# Shaping an antibody against a Nitrosotalea UspA domain protein

The target is a UspA domain protein from Nitrosotalea: MFKHIFVPYDGSNYSKHAFQVALEIATKFGSKITLVTCLFRPPEDESFYISEHIKNMDSLKNNAIIDLARLQEIAKVNKISADVHVMSCNSAVEALTTFANSNKVDLIVMGTRGNTGFKPLLLGSVSIGVSQHATCPILLVK

The starting antibody Fv, with heavy (HC) and light (LC) chains each numbered sequentially: VH: EVKLEESGGGLVQPGGSMKLSCAASGFVFSNQYMDWVRQSPEKGLEWVAEIETKIDNYATNYAESVKGRFTISRDDSRSVVYLQMNNLKPEDTGIYYCTGQSFQYWGQGTTLTVSS VL: DIVLTQSPASLAVSLGQRATISCRASESLNSHGLYAFNWFQQKAGQPPKFLIYAVSHLASGVPARFSGSGSGTDFSLIIHPVEEDDTAVYFCQQDGLDTATFGGGTKLEIK

This is the structural model for those sequences.
């Protein structure tokens, strides 16, 4: 009985496919969806380049907002309410699992890999970490 | 099991007002867009209004034929959707259905007759 | 406003044969590569019954002899093989971002 589906999104084909699967599930179960993109902060020892990173982060944040708004419109075409969030993260695993546990998420649907991609026989480190720390069912989408 | 139960229909004179209610159960009402659809022999099925969810700031959409006269609203705590109908016309006569979860579930309808 | 034109208005089909119902939209229904396009079945004295959604997906409990297809402006409902229980009026619907509209209906009779 999946009432609240959580979809981590990073723009990869894996996360796009996960979103499509989540839409199908939400249609059948009458679920709402929450989409989240994590943006990573620079290491502290790169203070010399902080201004360049701040400019890059603003660009990445704007692109993420545009992408998530587009996904929100796709959900609306399917008459599914989708909430969207962009978070600044030190650890995607910690941020995603904390968010899911705090917001009464009852299903996580995520890609097996992200933009950094790994060998086909390995799960991405984020999906492995989320599966180990989340307290609700997880559906991994190839 | 999903139930949608409309009420509030009846006979009303042209220019009058009527408020329809639809009580919903068996699904997560607050997650779902809710719609009113009416049916008459002359016009067939006509979509009337939609109300979205809290995530969408309860946005509403109306058929052109009812804009400015009809108001859809919802009470998520009671799982009820309403249709306030003002300045009623004979062409508003029909069976009014409450529908939810992307038109998957329909009530049995309530009949509105607008006649002098 | 988007107009949906169904054809034929009525159709008589022999048991076990194929029924094809067409629905044409006055403009393309493509929205972000998706179509919120549905079919409904209505039997006398009953509310419409959800039949097919998103062009081709069967609603829960709908038998596999029903199928839907289409894109752009042209959509079809196919019933094969037709059974006695299929006597009804069939409606197409577009469920757009702003408005929804229904086709005028097609009455299917089993001869």
């Amino acid at each position: 009985m999946f009432k609240h589906i959580f979809v981590p999104y990073d723009g990869s084909n894996y996360s796009k496919h996960a979103f499509q699967v989540a839409l199908e599930i939400a249609t059948k179960f009458g679920s709402k969806i929450t989409l989240v993109t994590c943006l990573f902060r620079p290491p502290e020892d790169e203070s010399f380049y902080i201004s360049e990173h701040i400019k890059n982060m603003d660009s990445l944040k704007n692109n993420a907002i545009i992408d998530l708004a587009r996904l929100q419109e796709i959900a609306k075409v399917n008459k599914i309410s989708a909430d969207v969030h962009v978070m600044s993260c030190n650890s995607a695993v910690e941020a995603l699992t904390t968010f899911a546990n705090s917001n009464k998420v009852d299903l996580i649907v995520m890609g097996t890999r992200g933009n950094t991609g790994f060998k086909p026989l390995l799960l991405g480190s984020v999906s492995i970490g989320v599966s180990q720390h989340a307290t609700c069912p997880i559906l991994l989408v190839k | 099991e999903v139930k949608l139960e409309e009420s509030g229909g009846g006979l009303v004179q042209p220019g009058g007002s009527m408020k329809l209610s639809c009580a919903a159960s068996g699904f997560v009402f607050s997650n779902q867009y809710m719609d009113w659809v009416r049916q008459s022999p002359e016009k067939g099925l006509e979509w009337v209004a939609e109300i979205e969810t809290k995530i969408d700031n309860y946005a509403t959409n109306y058929a052109e034929s009812v804009k400015g006269r009809f108001t859809i609203s919802r009470d998520d705590s009671r799982s009820v959707v309403y249709l306030q109908m003002n300045n009623l016309k004979p062409e508003d006569t029909g069976i009014y259905y409450c529908t939810g979860q992307s038109f998957q579930y329909w009530g049995q309808g309530t009949t509105l007759t607008v006649s002098s | 406003d988007i107009v949906l034109t169904q054809s034929p208005a009525s159709l008589a089909v022999s048991l076990g044969q194929r029924a094809t119902i067409s629905c044409r939209a006055s403009e393309s229904l493509n929205s972000h590569g998706l179509y919120a396009f549905n079919w409904f079945q209505q039997k006398a004295g009953q509310p419409p019954k959800f039949l097919i959604y998103a062009v081709s997906h069967l609603a829960s409990g709908v038998p596999a002899r029903f199928s839907g297809s289409g894109s752009g402006t042209d959509f079809s409902l196919i019933i094969h093989p037709v059974e006695e229980d299929d006597t009804a009026v069939y409606f197409c619907q577009q469920d757009g971002l702003d408005t929804a509209t229904f086709g005028g209906g097609t009455k299917l009779e089993i001869k």

Every structure and binding outcome here is a computed prediction, with no measurement behind it.

## The light-chain loops and CDR-H3

Round 1 puts lysine in place of LC His57, a CDR-L2 residue with no steady hold on the target. The variant ranks higher and becomes the current lead. Lysine makes no lasting contact either, so the interface offers no explanation.

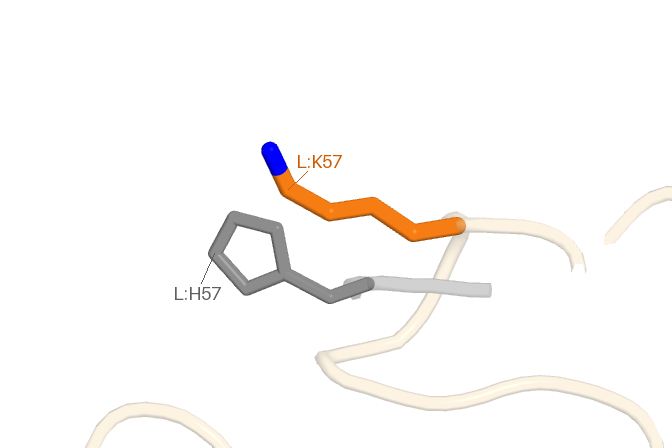
Lysine in place of LC His57, with no target residue near enough to draw; close-ups show old side chains in gray, new ones in orange and target residues in blue. The close-ups each come from a single predicted structure, whose polar contacts are dashed; some don't hold up in repeat predictions, and the text doesn't count them.

Round 2 tries asparagine in place of HC Asp56, which hydrogen-bonds to target Ser81, and arginine in place of LC Leu34, whose backbone bonds to target Asn78. The pair is predicted to impair binding severely. The antibody cannot be placed reliably, leaving the cause unknown, and both swaps are dropped.

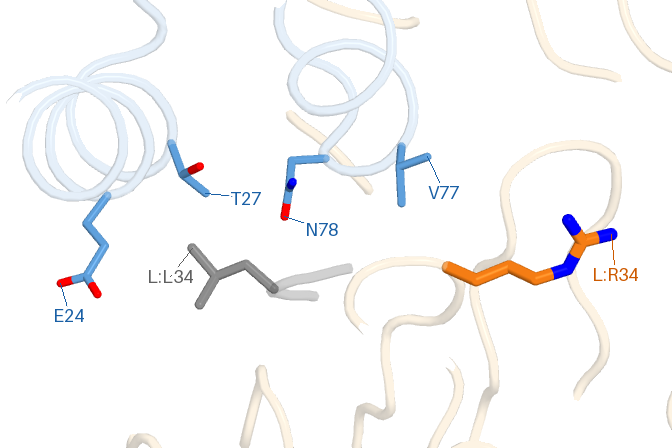
Arginine in place of LC Leu34, laid onto the earlier pose near target Glu24, Thr27, Val77 and Asn78.

Round 3 brings tyrosine in place of HC Phe103, which has no steady contact, and valine in place of LC Leu97, which rests against target Lys76 and Val77. A stronger binder is expected, and both stay. The valine only brushes Val77, but the tyrosine meets target Lys79, HC Asp35 forms a salt bridge with that lysine, and HC Tyr33 reaches target Ile80 and Ser81. A snugger enclosure for Lys79 may explain the gain.

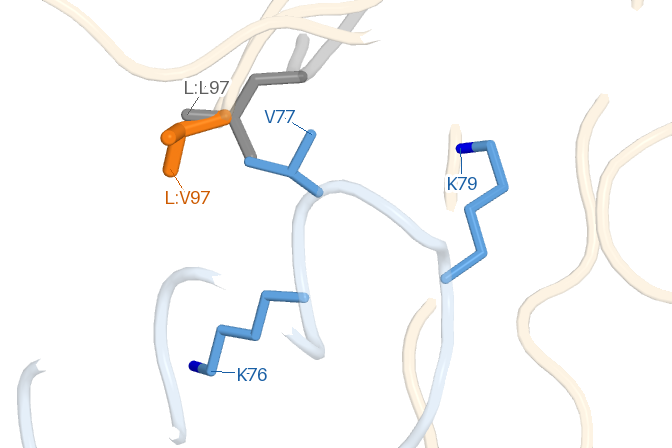
Valine in place of LC Leu97, beside target Lys76, Val77 and Lys79.

Round 4 tests asparagine in place of HC Gln104, which hydrogen-bonds to the backbone of target Thr27. The design ranks far lower and is set aside. Asparagine, one carbon shorter, only grazes Thr27, apparently falling short of the bond in this setting.

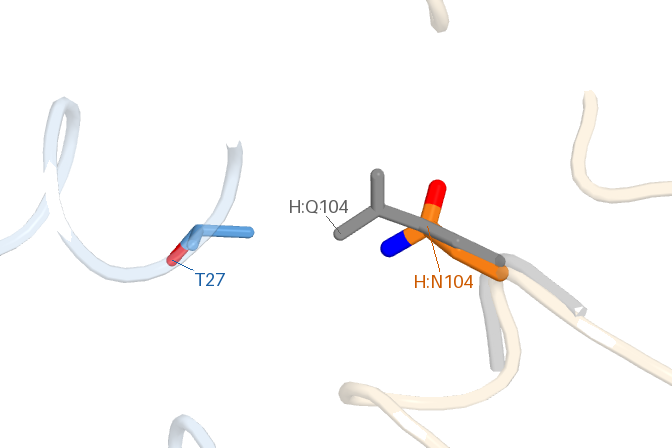
Asparagine in place of HC Gln104, next to target Thr27.

## CDR-H2 and its surroundings

Round 5 has threonine in place of HC Val28, which touches target Lys3; methionine in place of HC Ile55, which lies against target Lys32, Ser81 and Asp83; and arginine in place of LC Tyr53, a framework residue hydrogen-bonded to target Glu24. Predicted binding improves, and all three join the current lead. The threonine makes only glancing contact, the flexible methionine extends its reach to target Ala82, and the arginine forms a salt bridge with Glu24. Broader strand coverage or the charge pair could be responsible.

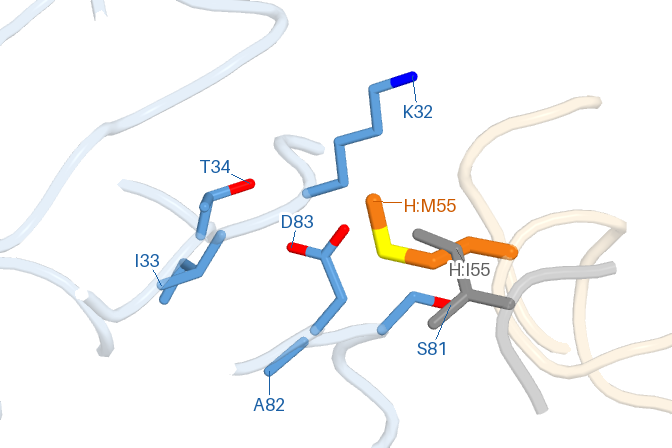
Methionine in place of HC Ile55, facing target Lys32, Ser81, Ala82 and Asp83.

Round 6 puts arginine in place of HC Glu52, the salt-bridge partner of target Lys76, and again asparagine in place of HC Gln104, bonded to target Thr27. It adds glycine in place of LC Ala36, which skims target Val77, and asparagine in place of LC Asp98, which has no steady partner. The combination ranks higher and is kept.

HC Arg52 lies against Lys76 despite their like charges, and HC Asn104 now makes the Thr27 bond, so its effect seems to depend on context. HC Tyr33 and LC His32 gain bonds to the backbone of target Ile80 and Arg70, respectively, while HC Asn31 and Gln101 lose backbone bonds and LC Arg53 loses its salt bridge. The interface may have resettled, but no single swap can take the credit.

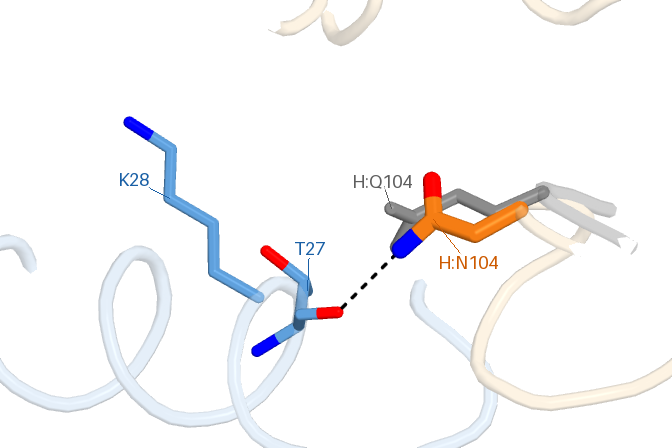
Asparagine in place of HC Gln104, near target Thr27 and Lys28.

Round 7 tries tyrosine in place of HC Glu50, salt-bridged to target Lys79, and valine in place of HC Met55, which covers target Lys32 and Ser81 through Asp83. A much weaker binder is expected, so neither stays. No trustworthy pose emerges, though removing a charge partner and shortening the strand contact could both hurt.

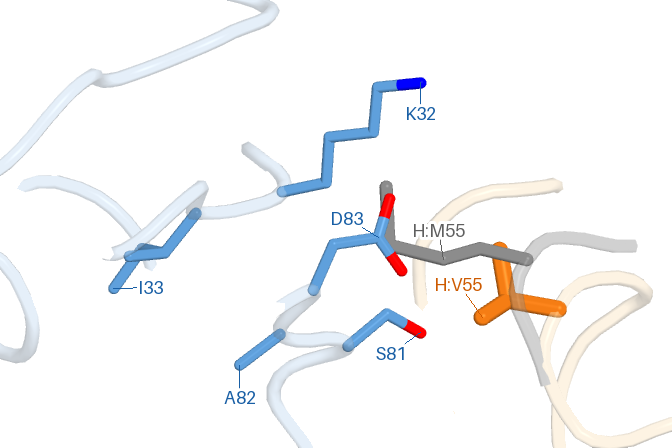
Valine in place of HC Met55, with target Lys32, Ser81, Ala82 and Asp83.

## Along the target's helices and adjoining loops

Round 8 places serine at two sites: in place of HC Gln32, which touches target Gly30 and bonds to its backbone, and in place of LC Asp95, now resting against target Val77. This is predicted to improve binding and becomes the current lead. HC Ser32 has no steady contact, but HC Asn31 and Gln101 recover their backbone bonds to target Gly30 and Thr27, and LC Ser95 bonds to the Val77 backbone. Smaller side chains may let these polar groups line up.

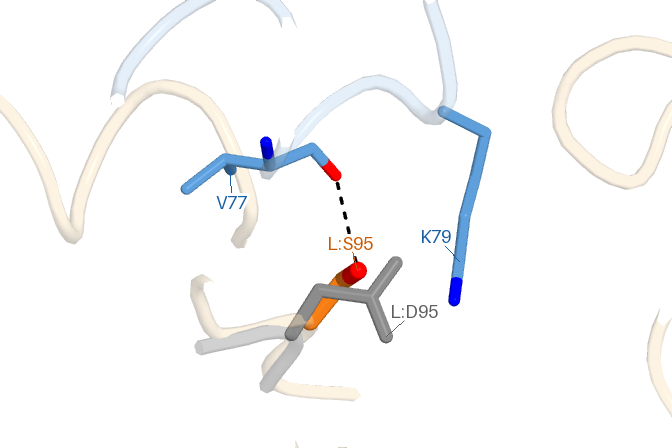
Serine in place of LC Asp95, beside target Val77 and Lys79.

Round 9 puts phenylalanine in place of both HC Tyr103, against target Lys79, and LC Tyr35, which bonds to target Gln20 and touches Leu23 and Ile74. Methionine also goes in place of LC Arg53, against target Thr27, and lysine in place of LC Ser60, which grazes target Lys28. The set ranks lower and is discarded. HC Phe103 still meets Lys79, but LC Phe35 keeps only Ile74, the methionine makes faint contact and the new lysine nothing steady. LC Ser95 also loses its bond, so the cost may be spread around.

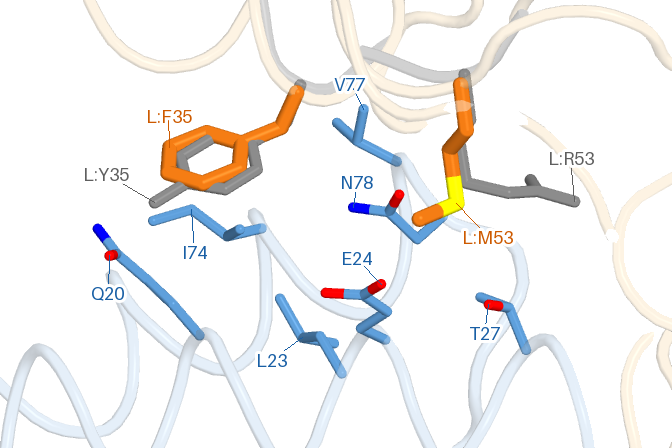
Phenylalanine in place of LC Tyr35 and methionine in place of LC Arg53, near target Gln20, Leu23, Thr27 and Ile74.

Round 10 uses threonine in place of HC Met55, on the target's strands, and tyrosine in place of LC Arg53, against target Thr27. Predicted binding weakens, and the current lead stands. The tyrosine still touches Thr27, but HC Gln101 and Ser102 let go of it. The threonine misses target Lys32 and Ala82, suggesting that length matters here.

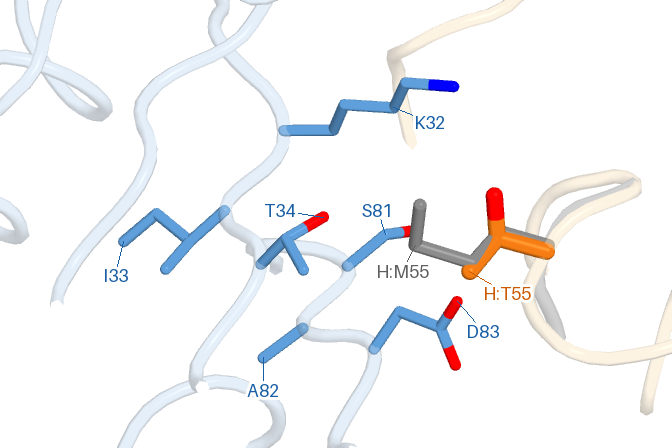
Threonine in place of HC Met55, opposite target Lys32, Ser81, Ala82 and Asp83.

Round 11 makes three LC swaps: tyrosine in place of His32, which touches target Arg70 and Ile74 and bonds to the Arg70 backbone; tyrosine in place of Arg53, against target Thr27; and glutamate in place of Val97, against target Glu73 and Lys76. The variant ranks lower and is dropped. LC Tyr32 keeps the packing without the bond, LC Tyr53 makes only light contact, and LC Glu97 sits near Glu73, which probably repels it.

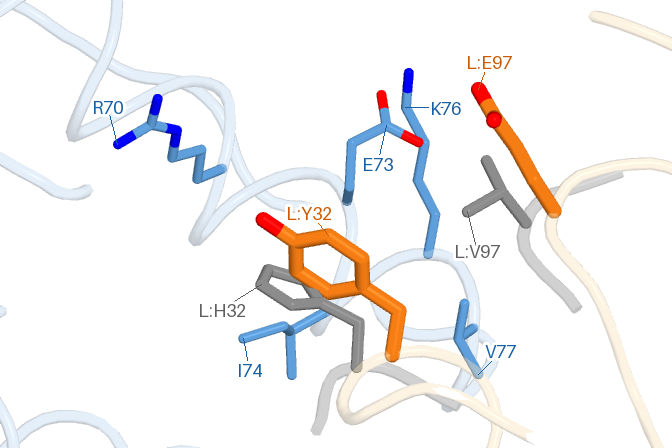
Tyrosine in place of LC His32 and glutamate in place of LC Val97, near target Arg70, Glu73, Ile74 and Lys76.

Round 12 tests phenylalanine in place of both HC Tyr33, bonded to the target's Ile80 backbone, and LC Tyr35, bonded to target Gln20. Predicted binding is essentially unchanged, and the tyrosines stay. Both bonds vanish, but HC Phe33 still lies against target Lys76 and Lys79 through Ser81, and LC Phe35 against target Ile74. The rings seem to matter more than their hydroxyls.

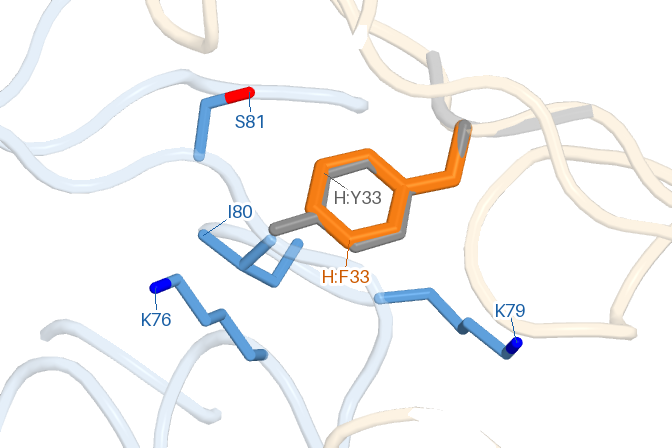
Phenylalanine in place of HC Tyr33, among target Lys76, Lys79, Ile80 and Ser81.

Round 13 puts glutamate in place of both HC Gln101, bonded to the backbone of target Thr27 and Lys28, and HC Tyr103, against target Lys79. It adds aspartate in place of LC Tyr35, by target Gln20, Leu23 and Ile74, and tyrosine in place of LC Ser95, bonded to target Val77. The design ranks far lower and is abandoned. Neither glutamate holds on firmly, the aspartate turns to target Asn78, and the new tyrosine presses against Lys79. That lysine loses its salt bridges to HC Asp35 and Glu50, a likely cost that new bonds to target Lys3 and Glu24 do not offset.

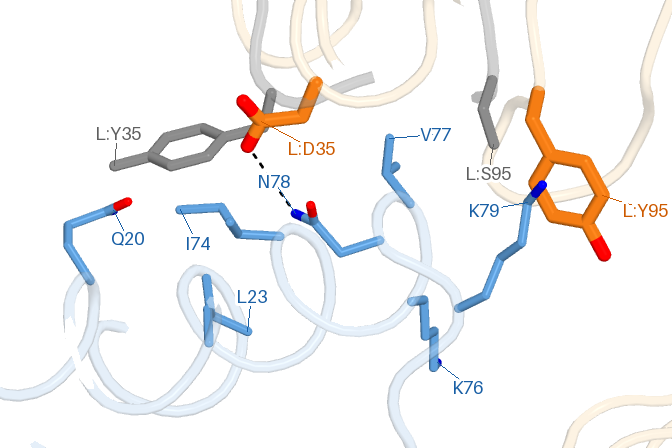
Aspartate in place of LC Tyr35 and tyrosine in place of LC Ser95, around target Ile74, Val77, Asn78 and Lys79.

Round 14 tries proline in place of HC Asn31, bonded to the backbone of target Lys3 and Gly30; histidine in place of LC Ser95, bonded to target Val77; and tyrosine in place of LC Val97, against target Glu73 and Lys76. Together they are predicted to impair binding sharply, and none is kept. The histidine adds a bond to target Lys79 and the tyrosine one to Glu73. However, proline cannot donate asparagine's hydrogen bonds, and HC Tyr33 and Arg52 lose their packing against Lys76, perhaps displaced by the bulkier rings.

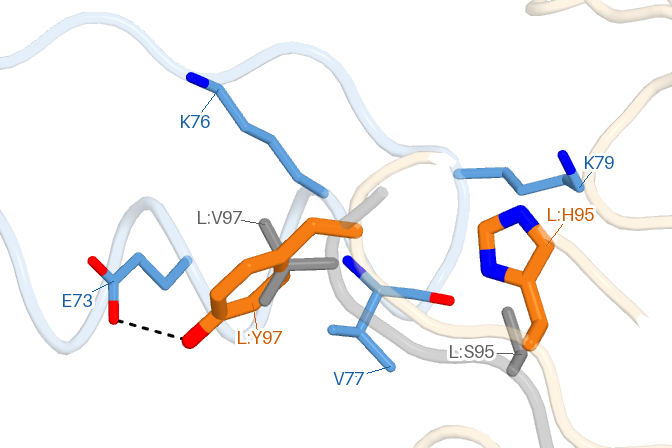
Tyrosine in place of LC Val97 and histidine in place of LC Ser95, near target Glu73, Lys76, Val77 and Lys79.

## The whole interface

The best design comes from round 8, ranks far higher than the start and has a confidently predicted interface: VH: EVKLEESGGGLVQPGGSMKLSCAASGFTFSNSYMDWVRQSPEKGLEWVAEIRTKMDNYATNYAESVKGRFTISRDDSRSVVYLQMNNLKPEDTGIYYCTGQSYNYWGQGTTLTVSS VL: DIVLTQSPASLAVSLGQRATISCRASESLNSHGLYGFNWFQQKAGQPPKFLIRAVSKLASGVPARFSGSGSGTDFSLIIHPVEEDDTAVYFCQQSGVNTATFGGGTKLEIK

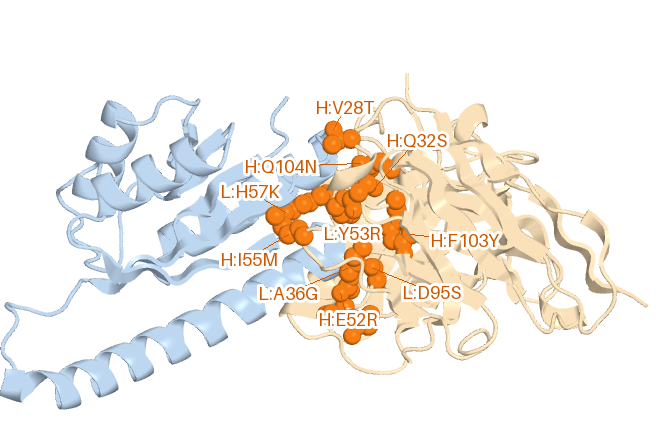
The final complex, with the target pale blue, the binder pale orange and side chains that differ from the start as orange spheres.

The predictions favor enclosing target Lys79 with acids at HC 35 and 50 and aromatic rings at HC 33 and 103. On the target's strands they favor a long, flexible residue at HC 55, with HC Thr53 and Asp56 bonding to Ser81. The target's backbone at Lys3, Thr27, Lys28 and Gly30 suits amide side chains at HC 31, 101 and 104. Along the helix from target Arg70 to Val77, the preferred pattern is histidine at LC 32, a ring at LC 35 and small residues at LC 95 and 97, with LC Arg53 against target Thr27 nearby.

Most swaps come in groups, so these preferences are inferences. The predictions argue against disrupting the salt bridges to target Lys79, shortening HC 55, placing an acid beside target Glu73, crowding CDR-L3 or giving up the bonds to the target's backbone around Thr27 and Gly30.